Designing a minibinder for the charged sheet of a PepSY domain

An exposed beta sheet covered in charged side chains poses an awkward chemical problem. Its arginines, lysines and glutamates are already well served by water, and a binder has to repay each one it buries. The target here, a PepSY domain-containing protein from Pseudomonadota, presents such a surface, with aromatic rings among the charges. All the structures and binding outcomes below come from computation, and none has been measured.

The target sequence is: MNKQLFRIALPLLLALSAGAASAHGDVKCTTKPKSEWKPHEELAQKLTKEGWQIRRMEATNSCYEVYAKDPKGKRVEAFFDPVTFARVEE

The starting design, a helical minibinder of 70 residues, is: SDQRLRRAMFRVLQLFPSELVDDASWDAAIENRMRVRRSMSAREKERFARGLERGEPAAIGAFYHAVIAP

Predicted complex (target, then binder):
Amino acid sequence: MNKQLFRIALPLLLALSAGAASAHGDVKCTTKPKSEWKPHEELAQKLTKEGWQIRRMEATNSCYEVYAKDPKGKRVEAFFDPVTFARVEE
Amino acid sequence: SDQRLRRAMFRVLQLFPSELVDDASWDAAIENRMRVRRSMSAREKERFARGLERGEPAAIGAFYHAVIAP
Repeated sequence: MNKQLFRIALPLLLALSAGAASAHGDVKCTTKPKSEWKPHEELAQKLTKEGWQIRRMEATNSCYEVYAKDPKGKRVEAFFDPVTFARVEE
Repeated sequence: SDQRLRRAMFRVLQLFPSELVDDASWDAAIENRMRVRRSMSAREKERFARGLERGEPAAIGAFYHAVIAP
């Protein structure tokens, strides 16, 4: 293990400790069955036109889960309703 | 337990700037996270998530070795 990387990252990890409040992380987007979902390719096209750089996209039980750089270049994990394509915040 | 660990892992991963984790390493880390999560029991996931949330050095080290530089 590279201990030098830990020393560089340690101050930022202390800030995470101060913010620990979440009890459950389940993200719920739609109650509609998958037969009613719009194709994930359509979401990918929409996000690309908006300036996202998609790294990976997966379907969960109720959401499209997207790993990407957002239009500002920030690395994000984002959840989208697969029927409306609205972004769902955790 | 799995979603708690997912969120904890991403928060830790996001703290590594692009100077330390380039785009190719980031893509690999996303894949490695899924593999690690699939290999763990619910009890193991809860323990690991707690360690990551608290910033425990042992948990961060295990994350780095398993996910970022396996």

At the start, the binder's first helix sets Phe10 against the target's Tyr67, Val76 and Glu77. Its second helix offers Asp23, Asp27 and Glu31 to a basic patch made of target Arg55, Arg56, Lys69 and Arg75. Each trial mutates the running best, initially this design, and a mutation is carried forward only if its variant ranks higher.

Trial 1 changes Asp23 to Ser, and predicted affinity decreases sharply. In the second helix, the aspartate forms salt bridges with target Lys69 and Arg75. Serine is shorter and neutral, and the variant cannot be placed on the target with confidence. The carboxylate appears to be an anchor that a hydroxyl cannot replace.

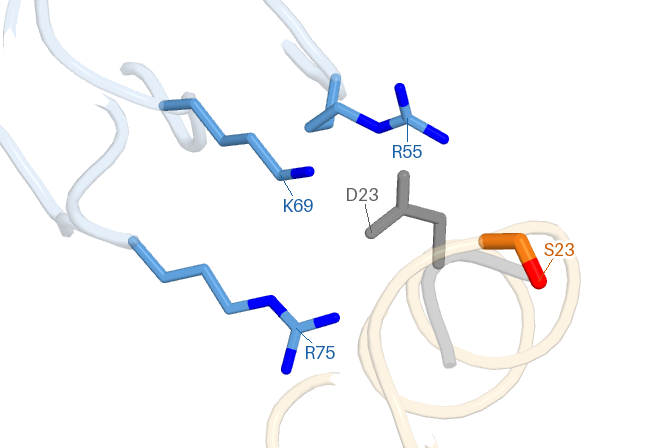
Asp23 to Ser, overlaid on the earlier design's pose, with the old side chain gray, the new one orange and target Arg55, Lys69 and Arg75 blue. Each close-up shows one of several predicted models, with close polar atoms joined by dashes; only those that persist from model to model count as bonds in the text.

Trial 2 mutates Glu53 to Lys and ranks lower. The glutamate, in the third helix, only grazes target Leu16, and the lysine finds no lasting partner. The binder shifts, and despite some new contacts, its Phe10 leaves target Tyr67 while its Gln14 and Val21 lose hydrogen bonds to target Arg75. The charge reversal seems to act indirectly.

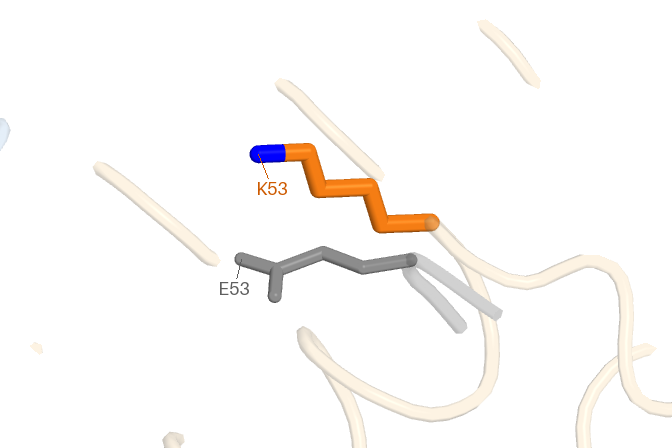
Glu53 to Lys, with no target residue near enough to draw.

Trial 3 combines Glu31 to Trp with Arg33 to Leu, and the pair is predicted to be about neutral, so neither is kept. Tryptophan rests against target Arg56 where the glutamate made a salt bridge. Leucine gives up the arginine's hydrogen bond and packing with target Tyr67, and its salt bridge to target Glu77. Meanwhile, binder Trp26 and Met34 reach that tyrosine, so new packing may offset the lost polar contacts.

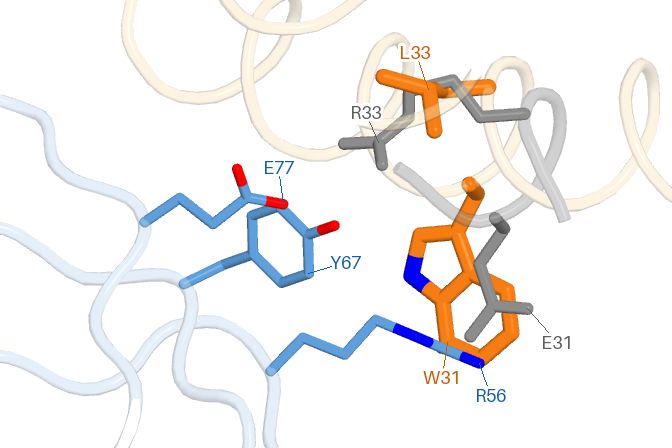
Glu31 to Trp and Arg33 to Leu, with target Arg56, Tyr67 and Glu77.

In trial 4, Asp23 to Glu and Glu53 to Met together make the modelled interaction much weaker. No reliable pose remains in which to look for the old salt bridges to target Lys69 and Arg75. Glutamate keeps the charge but carries it one methylene farther out, which suggests that reach matters at position 23, although the methionine could share the blame.

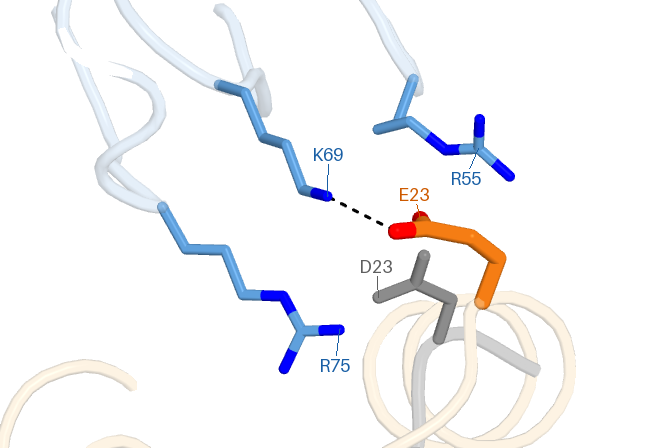
Asp23 to Glu, with target Arg55, Lys69 and Arg75.

Trial 5 shortens Glu31 to Asp, and the variant is predicted to bind more weakly. Either acid forms a salt bridge with target Arg56, but the binder sits differently with aspartate. Perhaps the shorter side chain keeps its partner only by drawing the second helix into a less favorable position.

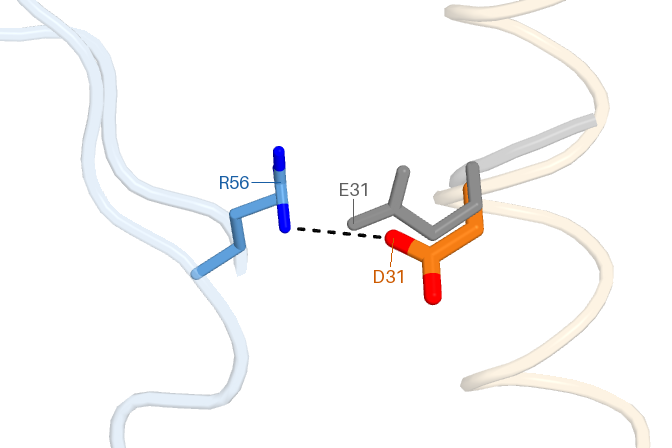
Glu31 to Asp, beside target Arg56.

Trial 6 pairs Asp23 to Asn with Asp27 to Glu and ranks far lower. Asparagine has nearly the shape of aspartate but no charge for target Lys69 and Arg75, while the other mutation lengthens the acid that pairs with target Arg55. The variant has no convincing placement. Either change could be responsible, though the result fits a need for charge at position 23.

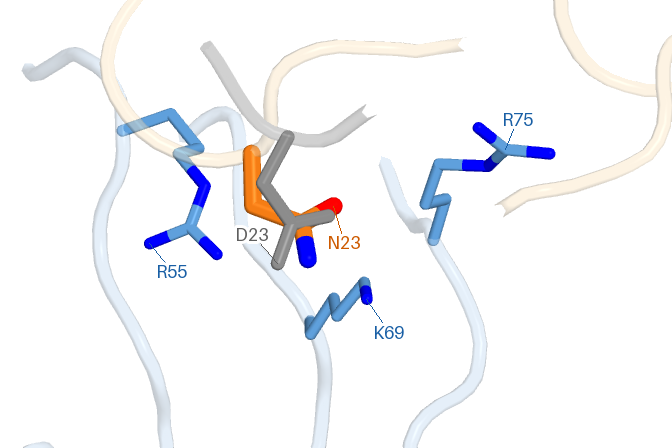
Asp23 to Asn, with target Arg55, Lys69 and Arg75.

Trial 7 changes Arg6 to Lys and Arg11 to Phe in the first helix, which is predicted to be strongly deleterious. Arg6 lies against target Glu77 and Phe79 and pairs with target Glu77 and Glu90, whereas the lysine turns to target Glu58 and Glu65. Phenylalanine does not keep Arg11's contact with target Leu16. As in trial 2, the binder moves, parting its Phe10 from target Tyr67 and losing hydrogen bonds to target Arg75. Those losses may explain the drop, but cannot be assigned to either mutation.

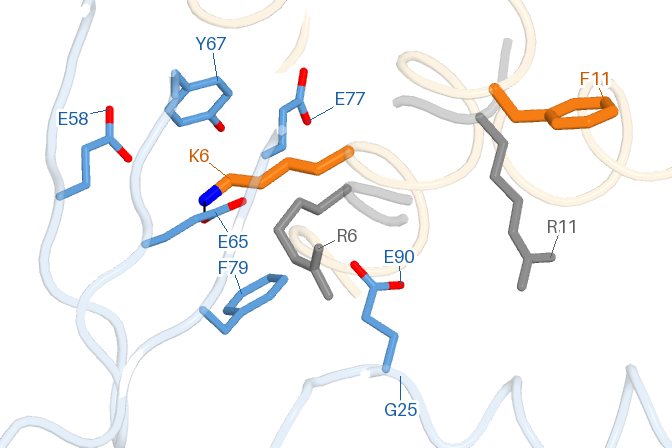
Arg6 to Lys and Arg11 to Phe, with target residues including Glu58, Glu65, Glu77, Phe79 and Glu90.

Trial 8 swaps Ile30 to Leu, and predicted affinity increases, making this the running best. Both isomers sit against target Arg56 and Tyr67, but leucine branches farther from the backbone and generally suits a helix better. The pose adjusts, and binder Arg33 loses its salt bridge to target Glu77 and approaches the like charge of target Arg56. These contacts do not explain the gain, which may come from a better fit or a steadier helix.

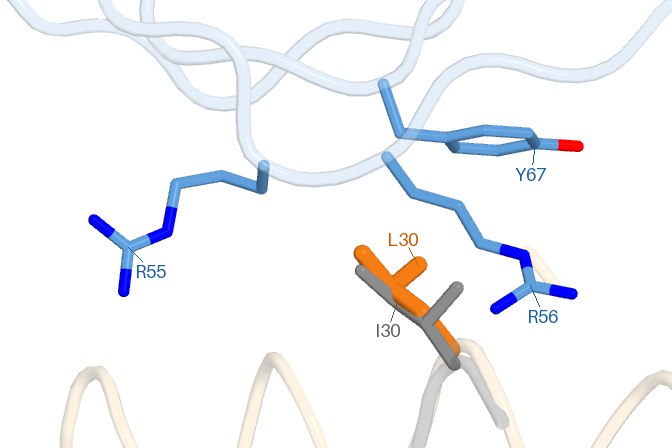
Ile30 to Leu, with target Arg55, Arg56 and Tyr67.

Trial 9 changes Leu20 to Val, and the modelled interaction gets much weaker. The leucine, in the loop before the second helix, has no stable target contact. In a shifted pose, valine's backbone takes over the hydrogen bond to target Arg75 from binder Val21, and binder Asp23 trades target Arg75 for Arg55. Binder Trp26 even gains packing, so the contacts offer no clear reason for so large a loss.

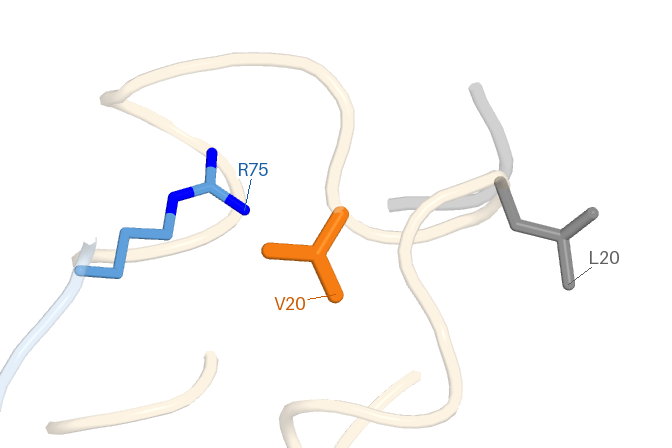
Leu20 to Val near target Arg75, with the old binder overlaid on the new pose.

Trial 10 joins Leu20 to Val with Arg33 to Met and ranks higher, so both enter the running best. This time valine makes no lasting target contact. Arg33 pairs with target Glu58 and leans on target Tyr67, but also lies near the positive charge of target Arg56; methionine merely brushes the tyrosine. As the binder resettles, its Ser1 and Gln3 gain hydrogen bonds to target Asp26 and Val27, while its Arg6 leaves target Glu77 and Phe79. Only the methionine separates this variant from trial 9, so it earns the credit in the presence of Val20, possibly by relieving repulsion.

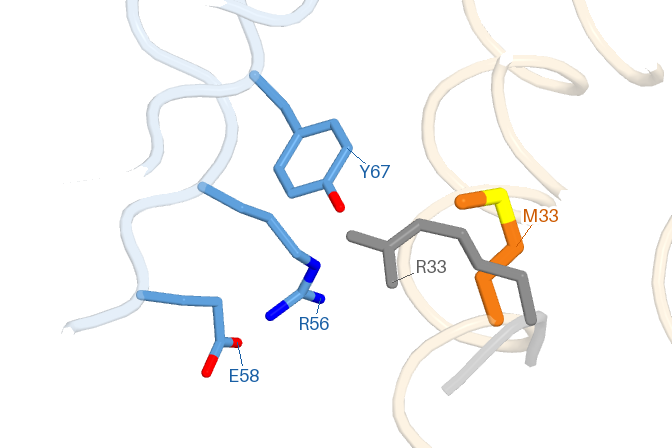
Arg33 to Met, with target Arg56, Glu58 and Tyr67.

With Phe16 to His and Asp23 to Tyr, trial 11 is predicted to bind far more weakly. Phe16, in the loop, only skims target Arg75, whereas Asp23 forms salt bridges with that residue and target Lys69. The variant has no dependable pose. Replacing the small acid with a bulky neutral ring is the likelier cause, though the histidine is not tested alone.

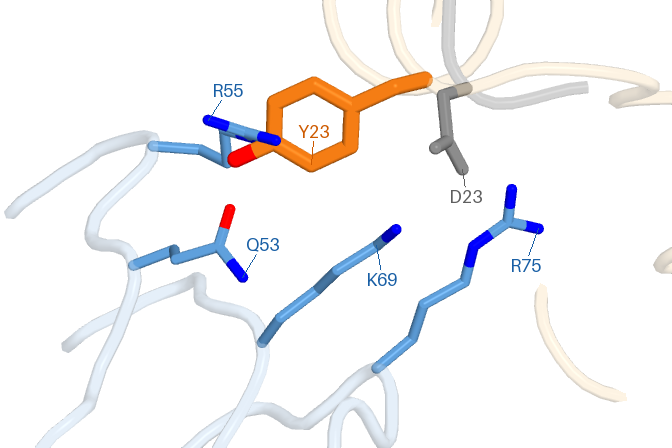
Asp23 to Tyr, overlaid on the earlier design's pose, with target Gln53, Arg55, Lys69 and Arg75.

Trial 12 makes Val21 to Pro and Arg37 to Lys, a pair that is predicted to be beneficial and is carried forward. Val21's backbone hydrogen bond to target Arg75 disappears, but the backbones of binder Val20 and Asp22 now bond to that arginine, which loses its salt bridge to binder Asp23. At position 37, a faint contact with target Glu58 goes. Proline may stiffen the loop in a useful shape, but its share cannot be separated from the lysine's.

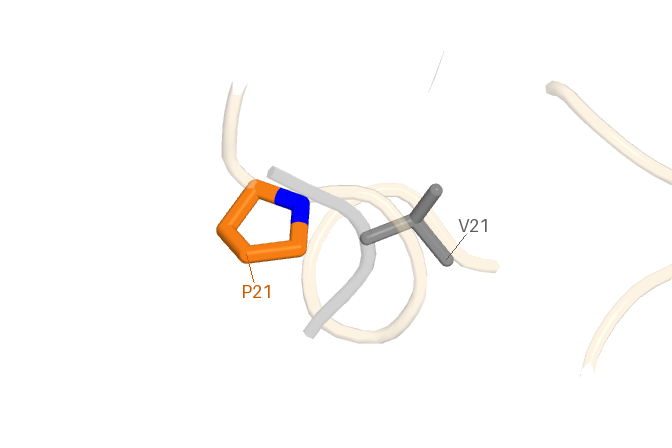
Val21 to Pro, with the old binder overlaid on the new pose and no target residue near enough to draw.

Trial 13 returns Met33 to Arg and changes Met40 to Leu, and predicted affinity decreases steeply. Either side chain at position 33 only grazes target Tyr67, and loop position 40 has no stable contact before or after. The pose moves, costing binder Gln3, Arg6 and Asp23 their packing against target Thr60, Glu65 and Arg55, respectively. An unwelcome positive charge at 33 would agree with trial 10, but the leucine may also contribute.

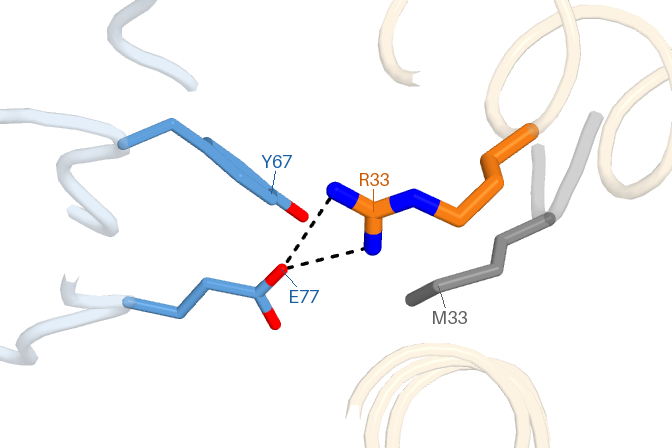
Met33 to Arg, with target Tyr67 and Glu77.

Trial 14 mutates Phe10 to Met and ranks far lower. Methionine still reaches target Tyr67 and Glu77 but misses Val76, and one helical turn away, binder Gln14 loses its hydrogen bond to the backbone of target Arg75. A broad, rigid ring probably covers this stretch of sheet and steadies the first helix better than a flexible chain can.

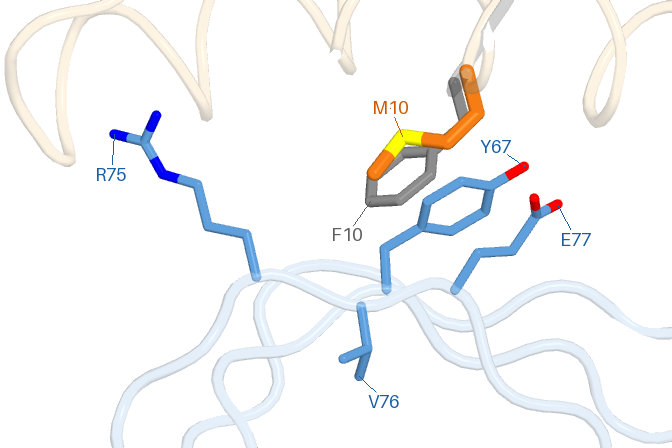
Phe10 to Met, with target Tyr67, Arg75, Val76 and Glu77.

Trial 15 changes Leu15 to Arg, leaving predicted affinity about the same and the running best in place. Neither side chain holds a contact with the target, which probably explains why this first-helix position tolerates a switch from hydrophobic to charged.

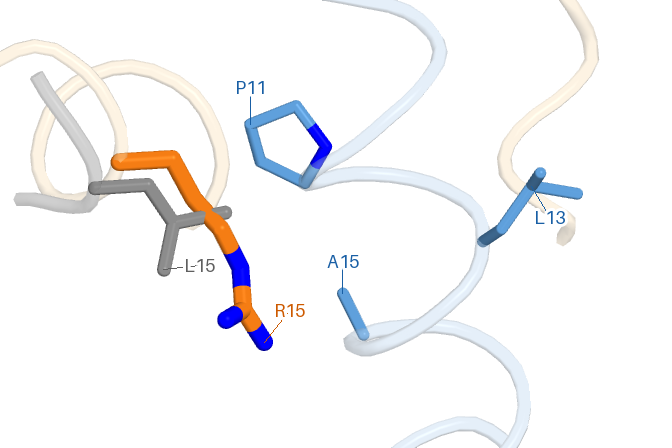
Leu15 to Arg, with target Pro11, Leu13 and Ala15.

In trial 16, Leu30 to Tyr makes the modelled interaction much weaker. Leucine by now rests only on target Tyr67, while the larger ring also reaches target Arg56. Binder Asp23 regains its salt bridge to target Arg75, but binder Val20 loses its hydrogen bond there, and binder Gln3 and Arg6 lose packing. Tyrosine may be too bulky or polar for a site that prefers leucine even to isoleucine.

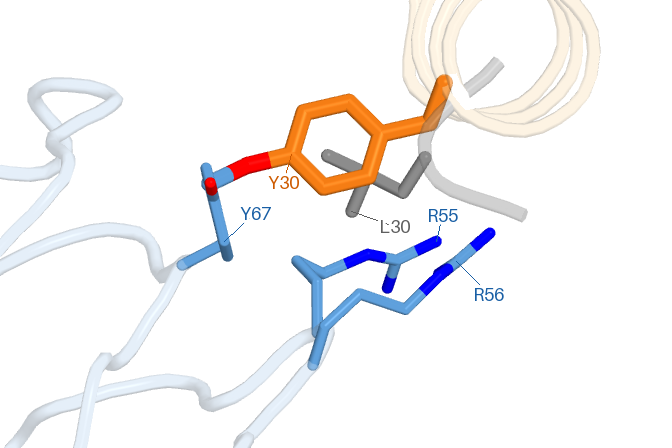
Leu30 to Tyr, with target Arg55, Arg56 and Tyr67.

Trial 17 changes Lys37 to Glu, and the variant is predicted to bind more tightly and becomes the running best. Neither residue has a steady partner on the target. Far away, binder Asp2 gains contact with target Thr60 and a hydrogen bond to the backbone of target Asn61, though it also nears the like charge of target Asp26, and binder Gln3 and Arg6 lose some packing. No direct contact explains the gain. A more negative second helix may suit the target's basic patch at long range.

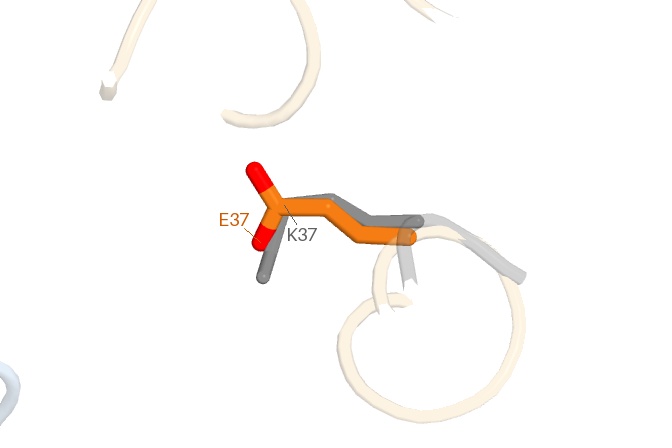
Lys37 to Glu, with no target residue near enough to draw.

That variant is the best overall, ranking far higher than the start with a confidently predicted interface. It carries Leu20 to Val, Val21 to Pro, Ile30 to Leu, Arg33 to Met and Arg37 to Glu.

Its sequence is: SDQRLRRAMFRVLQLFPSEVPDDASWDAALENMMRVERSMSAREKERFARGLERGEPAAIGAFYHAVIAP

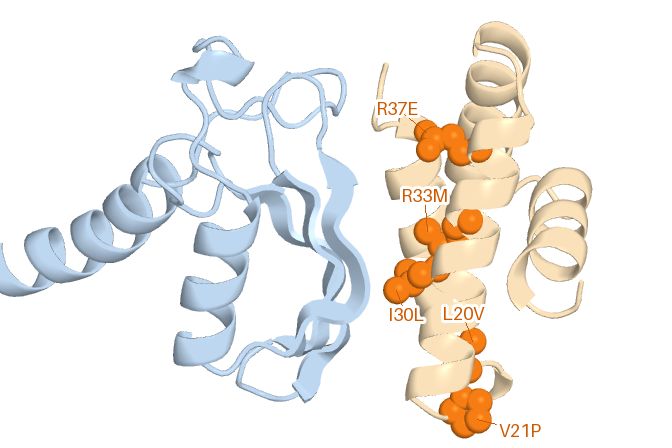
The whole final complex, with the target pale blue, the binder pale orange and side chains that differ from the start as orange spheres.

For this target, the predictions favor a well-fitted hydrophobic center bordered by matched charges. At the center, around target Tyr67, they prefer the ring of phenylalanine to methionine at binder position 10, and leucine to isoleucine or tyrosine at 30. Facing the basic patch, they favor aspartate at 23, which finally pairs with target Arg55 and Lys69; every variant that replaces it ranks far lower. At 31, glutamate suits target Arg56 better than the shorter acid does.

In the final model, binder Trp26 and Met34 extend the packing, binder Asp27 pairs with target Arg55, and binder Arg6 and Arg7 meet target Glu65 and Glu90. Binder Gln14 and the loop backbone around Pro21 hold target Arg75, while the binder's N-terminus hydrogen bonds to target loops. None of these supporting roles is tested in isolation. The predictions disfavor neutralizing the acid at 23, removing the ring at 10, adding a ring at 30 and, in the later designs, keeping positive charge at 33 or 37, where they favor neutral methionine and acidic glutamate, respectively.